# Side-chain replacements in a nanobody directed at a DUF4286 family protein

The target is a DUF4286 family protein from Sphingobacterium: MCNLIFTRKALLFPNRLILIFHLLTAGRLITSYASRITHNLLSLRMILYNISIIIEDRSHDQVVNWLKSHLRTSTYEINFLKMLDSPHEGTTYCVQLLAADDTVIFKFQEDVVAEMQTYLTAHHPERAFIFESKMQYLSLE

The starting binder is a nanobody (VHH), numbered sequentially rather than by an antibody scheme: QVQLVESGGGLVQVGGSLRLSCVVSGSVSSLGNMGWYRQAPGKRREMVADIFSGGYAIYAGSVKGRFTISRDNAKKTSYLQMNNVKPEDTGVYYCRLLTPSDYWGQGTQVTVSS

Predicted complex (target, then binder):
């Protein structure tokens, strides 16, 4: 699973932390508004949509190169990650999207994921395949 | 302990229709993409249709426009509606559930007769 990598994406957006920090120093009203926006996002129960791509060694370089090219042209904000300790033979990569609901996920499937599946089925049958998973954010409170 | 059970296979005349069902039983924390594959005698197993959890479906070129895959997440079931069937659609049809693990059903025979 690639859940830890979404945490790294949050750490890679330092400008959002700087914006929140400046709002806190600017005044209490702005700080209260920023805090309400954060709570509203958590109450929306955001979904981490994950696509795992498992690639046999002999298809690895071709599939990874194709994935990078395909994903580079995407307008979605995604993470592309390599799983370091995979339970599967071969190499596993993850493509992750933070989505508010299933409507966003359906559009992402239509716009991005379908072509990945079509490519793998056509060019790397039985040597690479994908599966999906959905994880909901939970409060630790 | 996850099991996939296909049903609805059988004999169908050319041009006819048949609906296959696949029920997932056992403890599954979440459903992934569900698919239908087929294997004709002497040939490799091939993808027929795949449907993602959000409902987007992908079809093999040979069945596009004739077959429809759907899913009912509450019943943990996928369906393959086969319309205007052809002799080349004959084979054993397998459902597949791909999660972190890869699950297959035992298969159901579809025979298209003239």
């Amino acid at each position: 699973m690639c859940n830890l990598i979404f945490t790294r994406k949050a750490l890679l957006f330092p400008n959002r932390l700087i914006l929140i920090f400046h709002l806190l120093t600017a005044g209490r009203l702005i700080t209260s508004y920023a805090s309400r926006i954060t709570h509203n996002l958590l109450s929306l129960r955001m979904i981490l949509y994950n696509i795992s791509i498992i690639i046999e060694d002999r298809s690895h370089d071709q599939v990874v190169n194709w994935l990078k090219s395909h994903l580079r042209t995407s307008t979605y904000e995604i993470n592309f990650l390599k799983m370091l300790d995979s339970p599967h033979e071969g190499t596993t990569y993850c493509v992750q999207l933070l989505a508010a609901d299933d409507t966003v996920i359906f559009k992402f499937q239509e716009d991005v994921v379908a072509e990945m599946q079509t490519y793998l089925t056509a060019h790397h049958p039985e040597r690479a395949f994908i599966f999906e998973s959905k994880m909901q954010y939970l409060s630790l409170e | 302990q996850v099991q996939l059970v296909e049903s609805g296979g059988g004999l169908v005349q050319v041009g006819g229709s048949l609906r296959l069902s696949c029920v997932v039983s056992g403890s599954v924390s979440s459903l992934g993409n569900m698919g239908w594959y087929r294997q004709a005698p002497g040939k490799r197993r091939e993808m027929v249709a795949d449907i993602f959890s959000g409902g987007y479906a992908i079809y093999a070129g040979s069945v596009k426009g004739r077959f429809t895959i759907s899913r009912d997440n509450a019943k943990k079931t996928s369906y393959l509606q086969m319309n205007n069937v052809k002799p080349e659609d004959t084979g054993v049809y397998y459902c597949r559930l791909l999660t972190p693990s890869d699950y297959w059903g035992q298969g159901t025979q579809v025979t298209v007769s003239s």

All structures and outcomes described here are computed predictions, not laboratory measurements.

Step 1. The replacement S53→F, in the binder's CDR2, is predicted to bind more weakly than the starting design, which remains the current lead. S53 hydrogen-bonds to target E132 through its backbone and its side chain, whereas the variant cannot be placed reliably on the target. Phenylalanine has no hydroxyl to offer the carboxylate, and its ring may also be too bulky here.

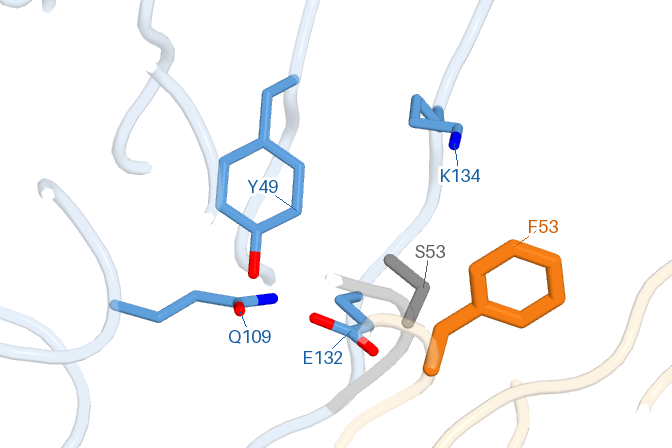
Binder S53→F near target Y49, Q109, E132 and K134, with the old side chain in gray, the new one in orange and target residues in blue. Throughout, dashed lines are the polar contacts of just the one model drawn; the description keeps to bonds found in a majority of the models.

Step 2. N33→M, in CDR1, is expected to help greatly and is carried forward. Methionine keeps the backbone hydrogen bond to target E132, but exchanges asparagine's side-chain contacts with that residue for packing against target Q117. Binder F52 gains target A114 and loses I130, while binder M47 and P100 loosen from target T121 and F131, respectively. A long, flexible, nonpolar chain reaching the target helix apparently outweighs these losses.

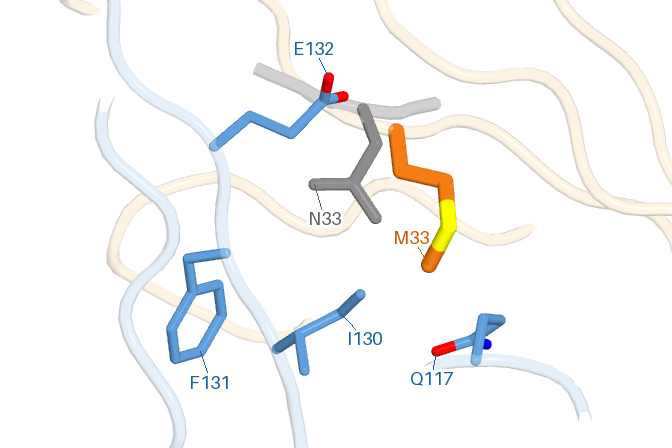
Binder N33→M among target Q117, I130, F131 and E132.

Step 3. With F52→I, in CDR2, the nanobody is predicted to bind far more weakly than the current lead. The phenylalanine lies against Q109, V113, A114 and Q117 of the target helix and E132 of a strand. Isoleucine yields no dependable binding geometry, which suggests that hydrophobicity alone cannot substitute for the broad, flat ring in this arrangement.

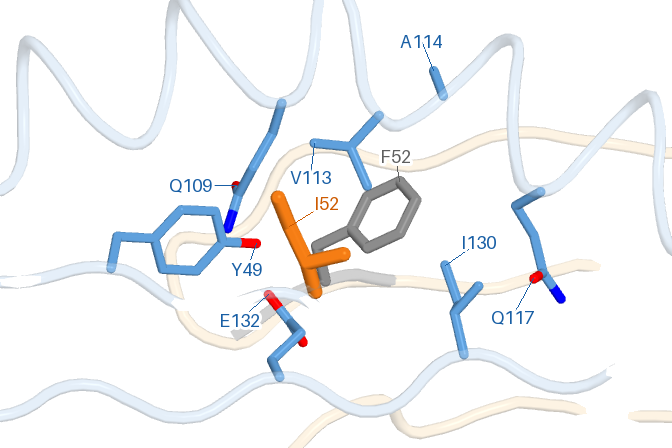
Binder F52→I, superimposed on the earlier pose, with target Q109, V113, A114, Q117 and E132.

Step 4. T99→S, in CDR3, leaves predicted binding essentially unchanged and is not adopted. Threonine only grazes target F131, and serine makes no persistent contact, so the lost methyl group seems to contribute little.

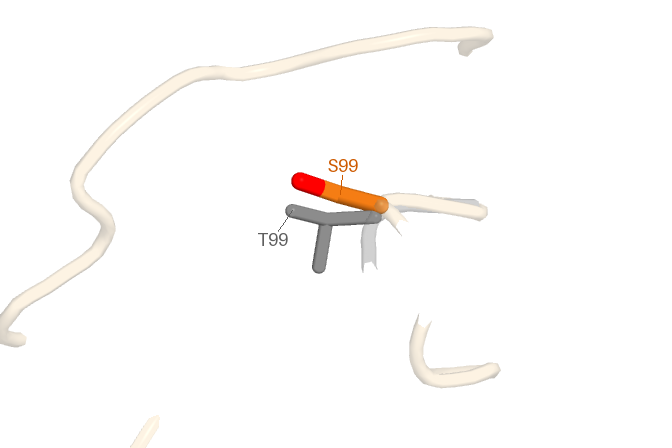
Binder T99→S, with the old binder superimposed on the new pose and no target residue near enough to draw.

Step 5. At the adjacent position, P100→D is expected to hurt badly, and proline stays. Proline lightly touches target H88 and F131, and aspartate retains only the marginal contact with H88. So small a change does not explain the outcome. Proline may hold CDR3 in a useful shape, or a charge may be poorly tolerated here.

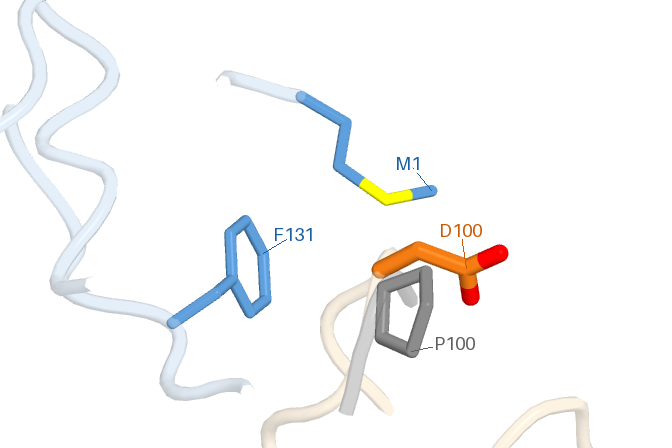
Binder P100→D beside target M1 and F131.

Step 6. The S101→A variant is predicted to bind about as tightly as the current lead, which is retained. Either side chain merely brushes target F131, so this CDR3 hydroxyl appears dispensable. A hydrogen bond appears between the backbone of binder G54 and target Q109, without evident benefit.

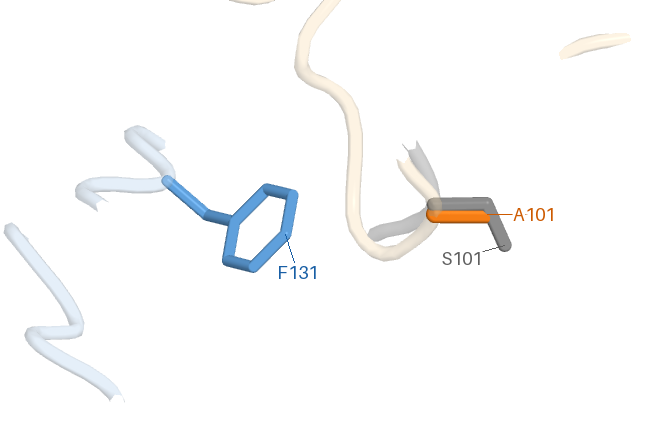
Binder S101→A next to target F131.

Step 7. F52→K is predicted to weaken binding sharply and is discarded. The ring's packing across the target helix and E132 gives way to an uncertain placement of the whole nanobody. Lysine could in principle pair with E132, but its charge is probably costly beside the nonpolar target residues V113 and A114.

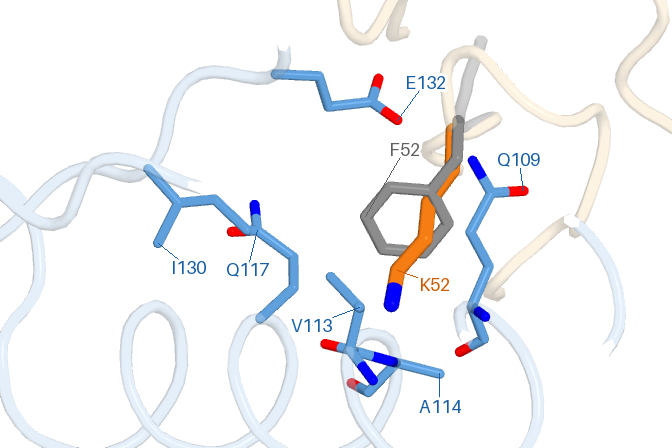
Binder F52→K, overlaid on the earlier pose, with target V113, A114, Q117 and E132.

Step 8. M33→K is expected to hurt severely, so methionine is kept. M33 rests against target Q117 and bonds to E132 through its backbone, while the lysine variant has no well-defined docking. The two side chains are similar in length and flexibility, which points to the charge as the likely problem.

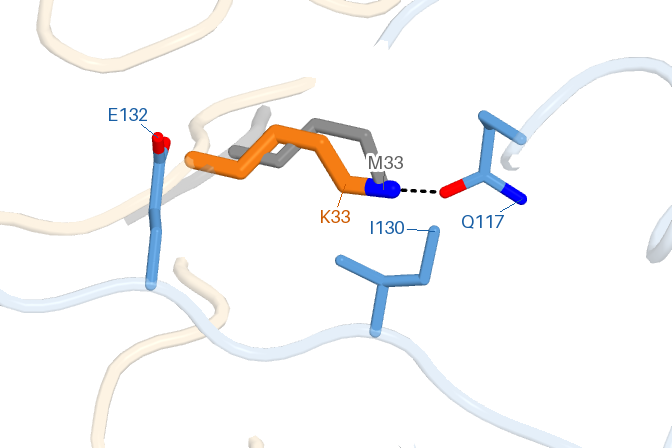
Binder M33→K with target Q117, I130 and E132.

Step 9. The F52→Q variant is predicted to bind much more weakly and is set aside. No trustworthy pose replaces the one in which the ring bridges the target's helix and strand. Glutamine is neutral, so charge cannot be the only difficulty here; a flexible amide presumably covers this surface poorly.

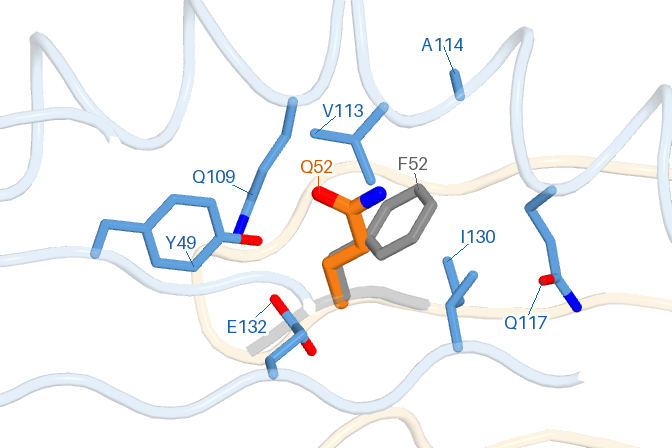
Binder F52→Q, placed on the earlier pose, with target Q109, V113, A114, Q117 and E132.

Step 10. S53→T is expected neither to help nor to hurt, and serine remains. Threonine preserves the backbone and side-chain hydrogen bonds to target E132 and adds some packing against it. Taken with step 1, this suggests that a small hydroxyl-bearing residue suits the site, with the extra methyl simply tolerated.

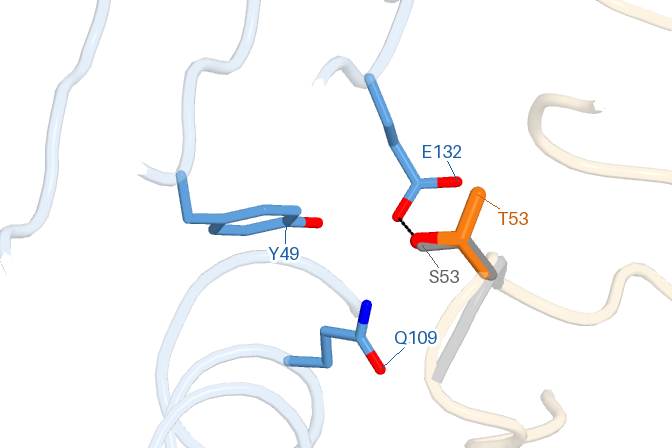
Binder S53→T near target Y49, Q109 and E132.

Step 11. With F52→E, predicted binding is far weaker, and the current lead stands. The ring's contacts from target Q109 to Q117 and with E132 again give way to an unresolved complex. In the existing pose, a carboxylate would probably be partly buried beside target V113 and repelled by E132.

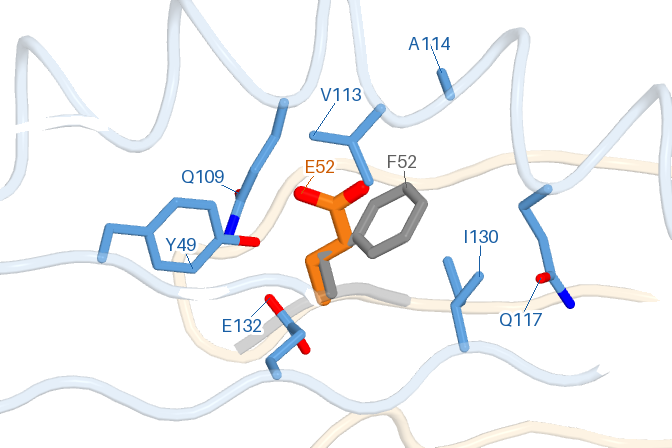
Binder F52→E, superimposed on the earlier pose, with target Q109, V113, Q117 and E132.

Step 12. I58→Y, in CDR2, is expected to hurt greatly and is not kept. Isoleucine sits against target A114 and Q117, whereas tyrosine lies farther along the helix, on Q117 and T118. Binder M33 also loses its packing with target Q117, as does binder F52 with target A114. The larger ring seems to disturb the fit of its neighbours.

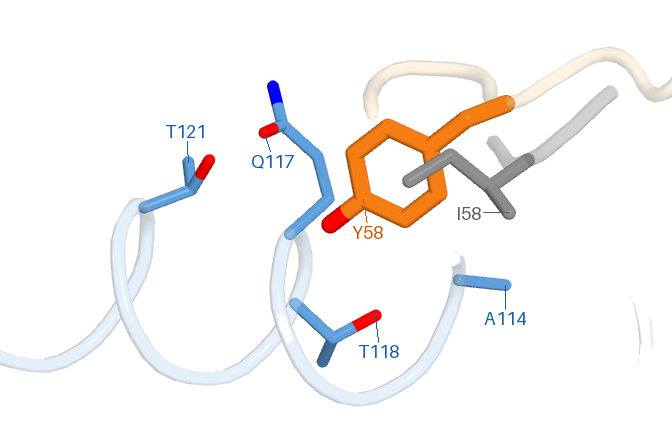
Binder I58→Y alongside target A114, Q117, T118 and T121.

Step 13. The G54→S variant, altered in CDR2, is predicted to bind more tightly and becomes the current lead. Glycine scarcely reaches target F106 and Q109, while serine hydrogen-bonds to Q109. The new bond plausibly accounts for the gain, although binder Y56 loses its packing against Q109 and binder M33 its backbone bond to target E132.

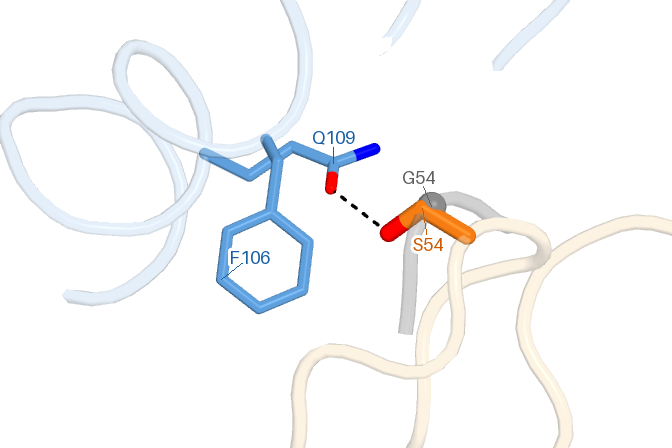
Binder G54→S beside target F106 and Q109.

Step 14. F52→G makes no appreciable difference to predicted binding and is not adopted. Packing against target Q109, V113, A114 and E132 disappears, and the nanobody takes a different pose, with glycine just skimming target E115. That contact does not explain the outcome. Because the result concerns another arrangement, it does not show that the ring is dispensable in the original one.

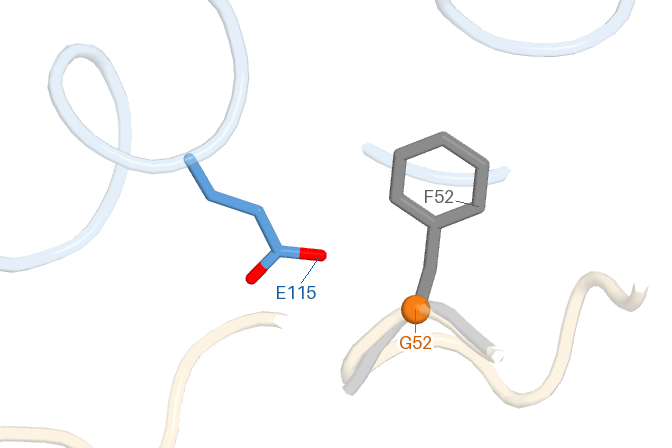
Binder F52→G near target E115, with the old binder overlaid on the new pose.

Step 15. Restoring the starting residue by M33→N is expected to hurt greatly, and methionine is retained. In the current lead, M33 lies against target Q117 and I130; asparagine instead hydrogen-bonds to the backbone of target E132. Binder R96 gains packing with target F129, but binder F52 loses target A114. As in step 2, nonpolar packing appears to be worth more here than a polar bond.

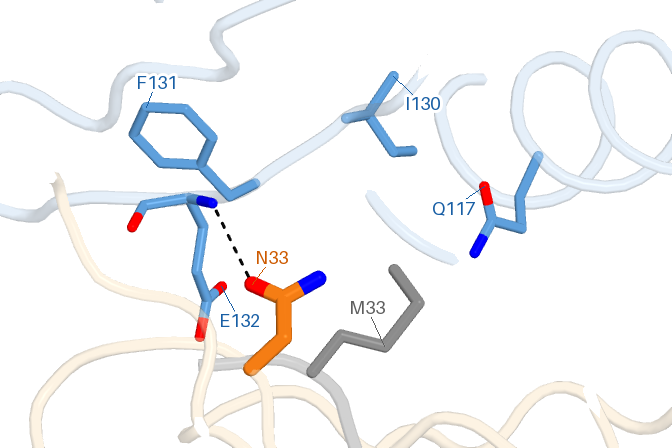
Binder M33→N among target Q117, I130, F131 and E132.

Step 16. The M33→S variant is predicted to bind more weakly and is dropped. Serine recovers the backbone hydrogen bond to target E132, and binder Y56 again meets target Q109, but methionine's packing with target Q117 and I130 is gone. The penalty is milder than with asparagine or lysine, perhaps because a small polar group is easier to accommodate.

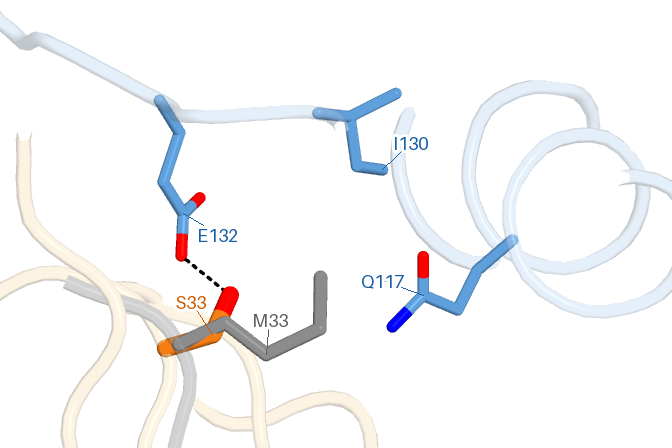
Binder M33→S with target Q117, I130 and E132.

Step 17. L98→Y, in CDR3, is expected to help and joins M33 and S54 in the current lead. Leucine makes only glancing contact with target Q117, F129, I130 and F131. Tyrosine packs against F131 and hydrogen-bonds to Q117, so its ring and hydroxyl probably help by engaging strand and helix together. Binder M33 also regains its backbone bond to target E132 and packs against that residue.

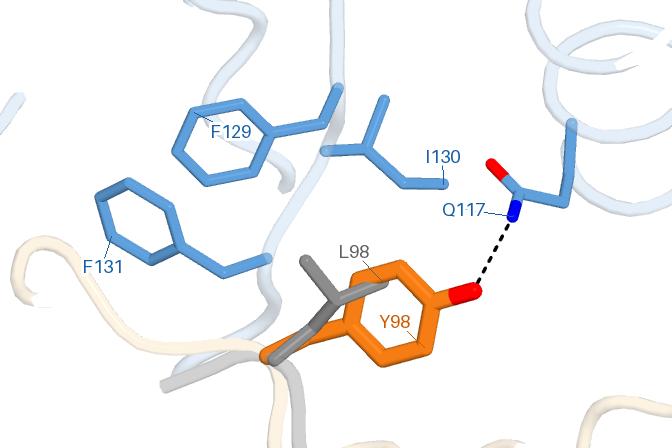
Binder L98→Y near target Q117, F129, I130 and F131.

Step 18. With I58→T, the nanobody is predicted to bind more weakly, so isoleucine stays. The shorter, more polar threonine still meets target A114 but no longer packs against Q117. Binder R44 also comes close to the similarly charged target R127, and either change could contribute to the loss.

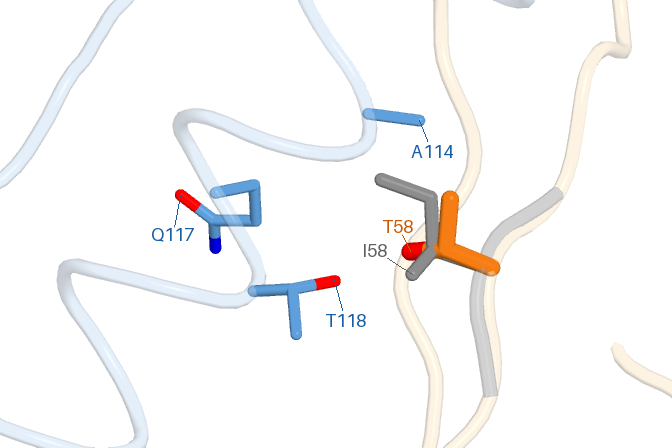
Binder I58→T alongside target A114, Q117 and T118.

The best design combines N33→M, G54→S and L98→Y, has a confidently modelled interface, and is predicted to bind far more tightly than the starting nanobody: QVQLVESGGGLVQVGGSLRLSCVVSGSVSSLGMMGWYRQAPGKRREMVADIFSSGYAIYAGSVKGRFTISRDNAKKTSYLQMNNVKPEDTGVYYCRLYTPSDYWGQGTQVTVSS

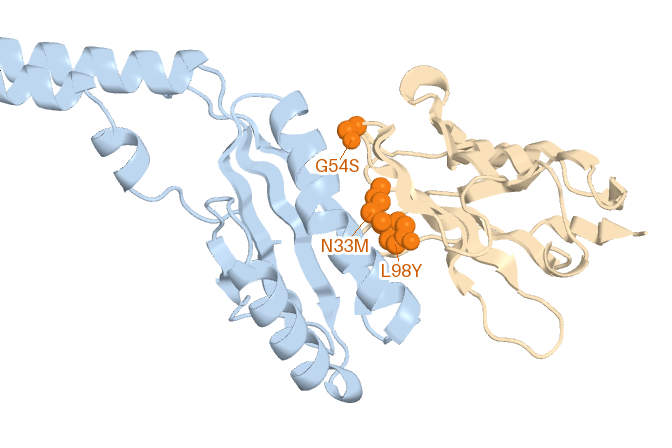
The final complex, with the target in pale blue, the binder in pale orange and the side chains that differ from the start as orange spheres.

The predictions favor a binder that covers both the target helix from F106 to T121 and the strand from F129 to E132. At the centre, they prefer a long nonpolar methionine at binder position 33, phenylalanine at 52 for this pose, a medium-sized isoleucine at 58, and a tyrosine at 98 that links target Q117 and F131. Small hydroxyl-bearing residues suit binder positions 53 and 54, which bond to target E132 and Q109, respectively.

Other contacts in the final model are untested by replacement: binder D50 hydrogen-bonds to target Q117, binder R45 forms a salt bridge with target E126, binder Y56 and M47 lie against the helix, and binder D102 meets target F129.

The predictions disfavor polar or charged residues at binder position 33, isoleucine or long polar and charged chains at 52, an aromatic ring at 53 or 58, threonine at 58, and aspartate in place of P100. Small changes at the peripheral binder positions 99 and 101 are expected to matter little.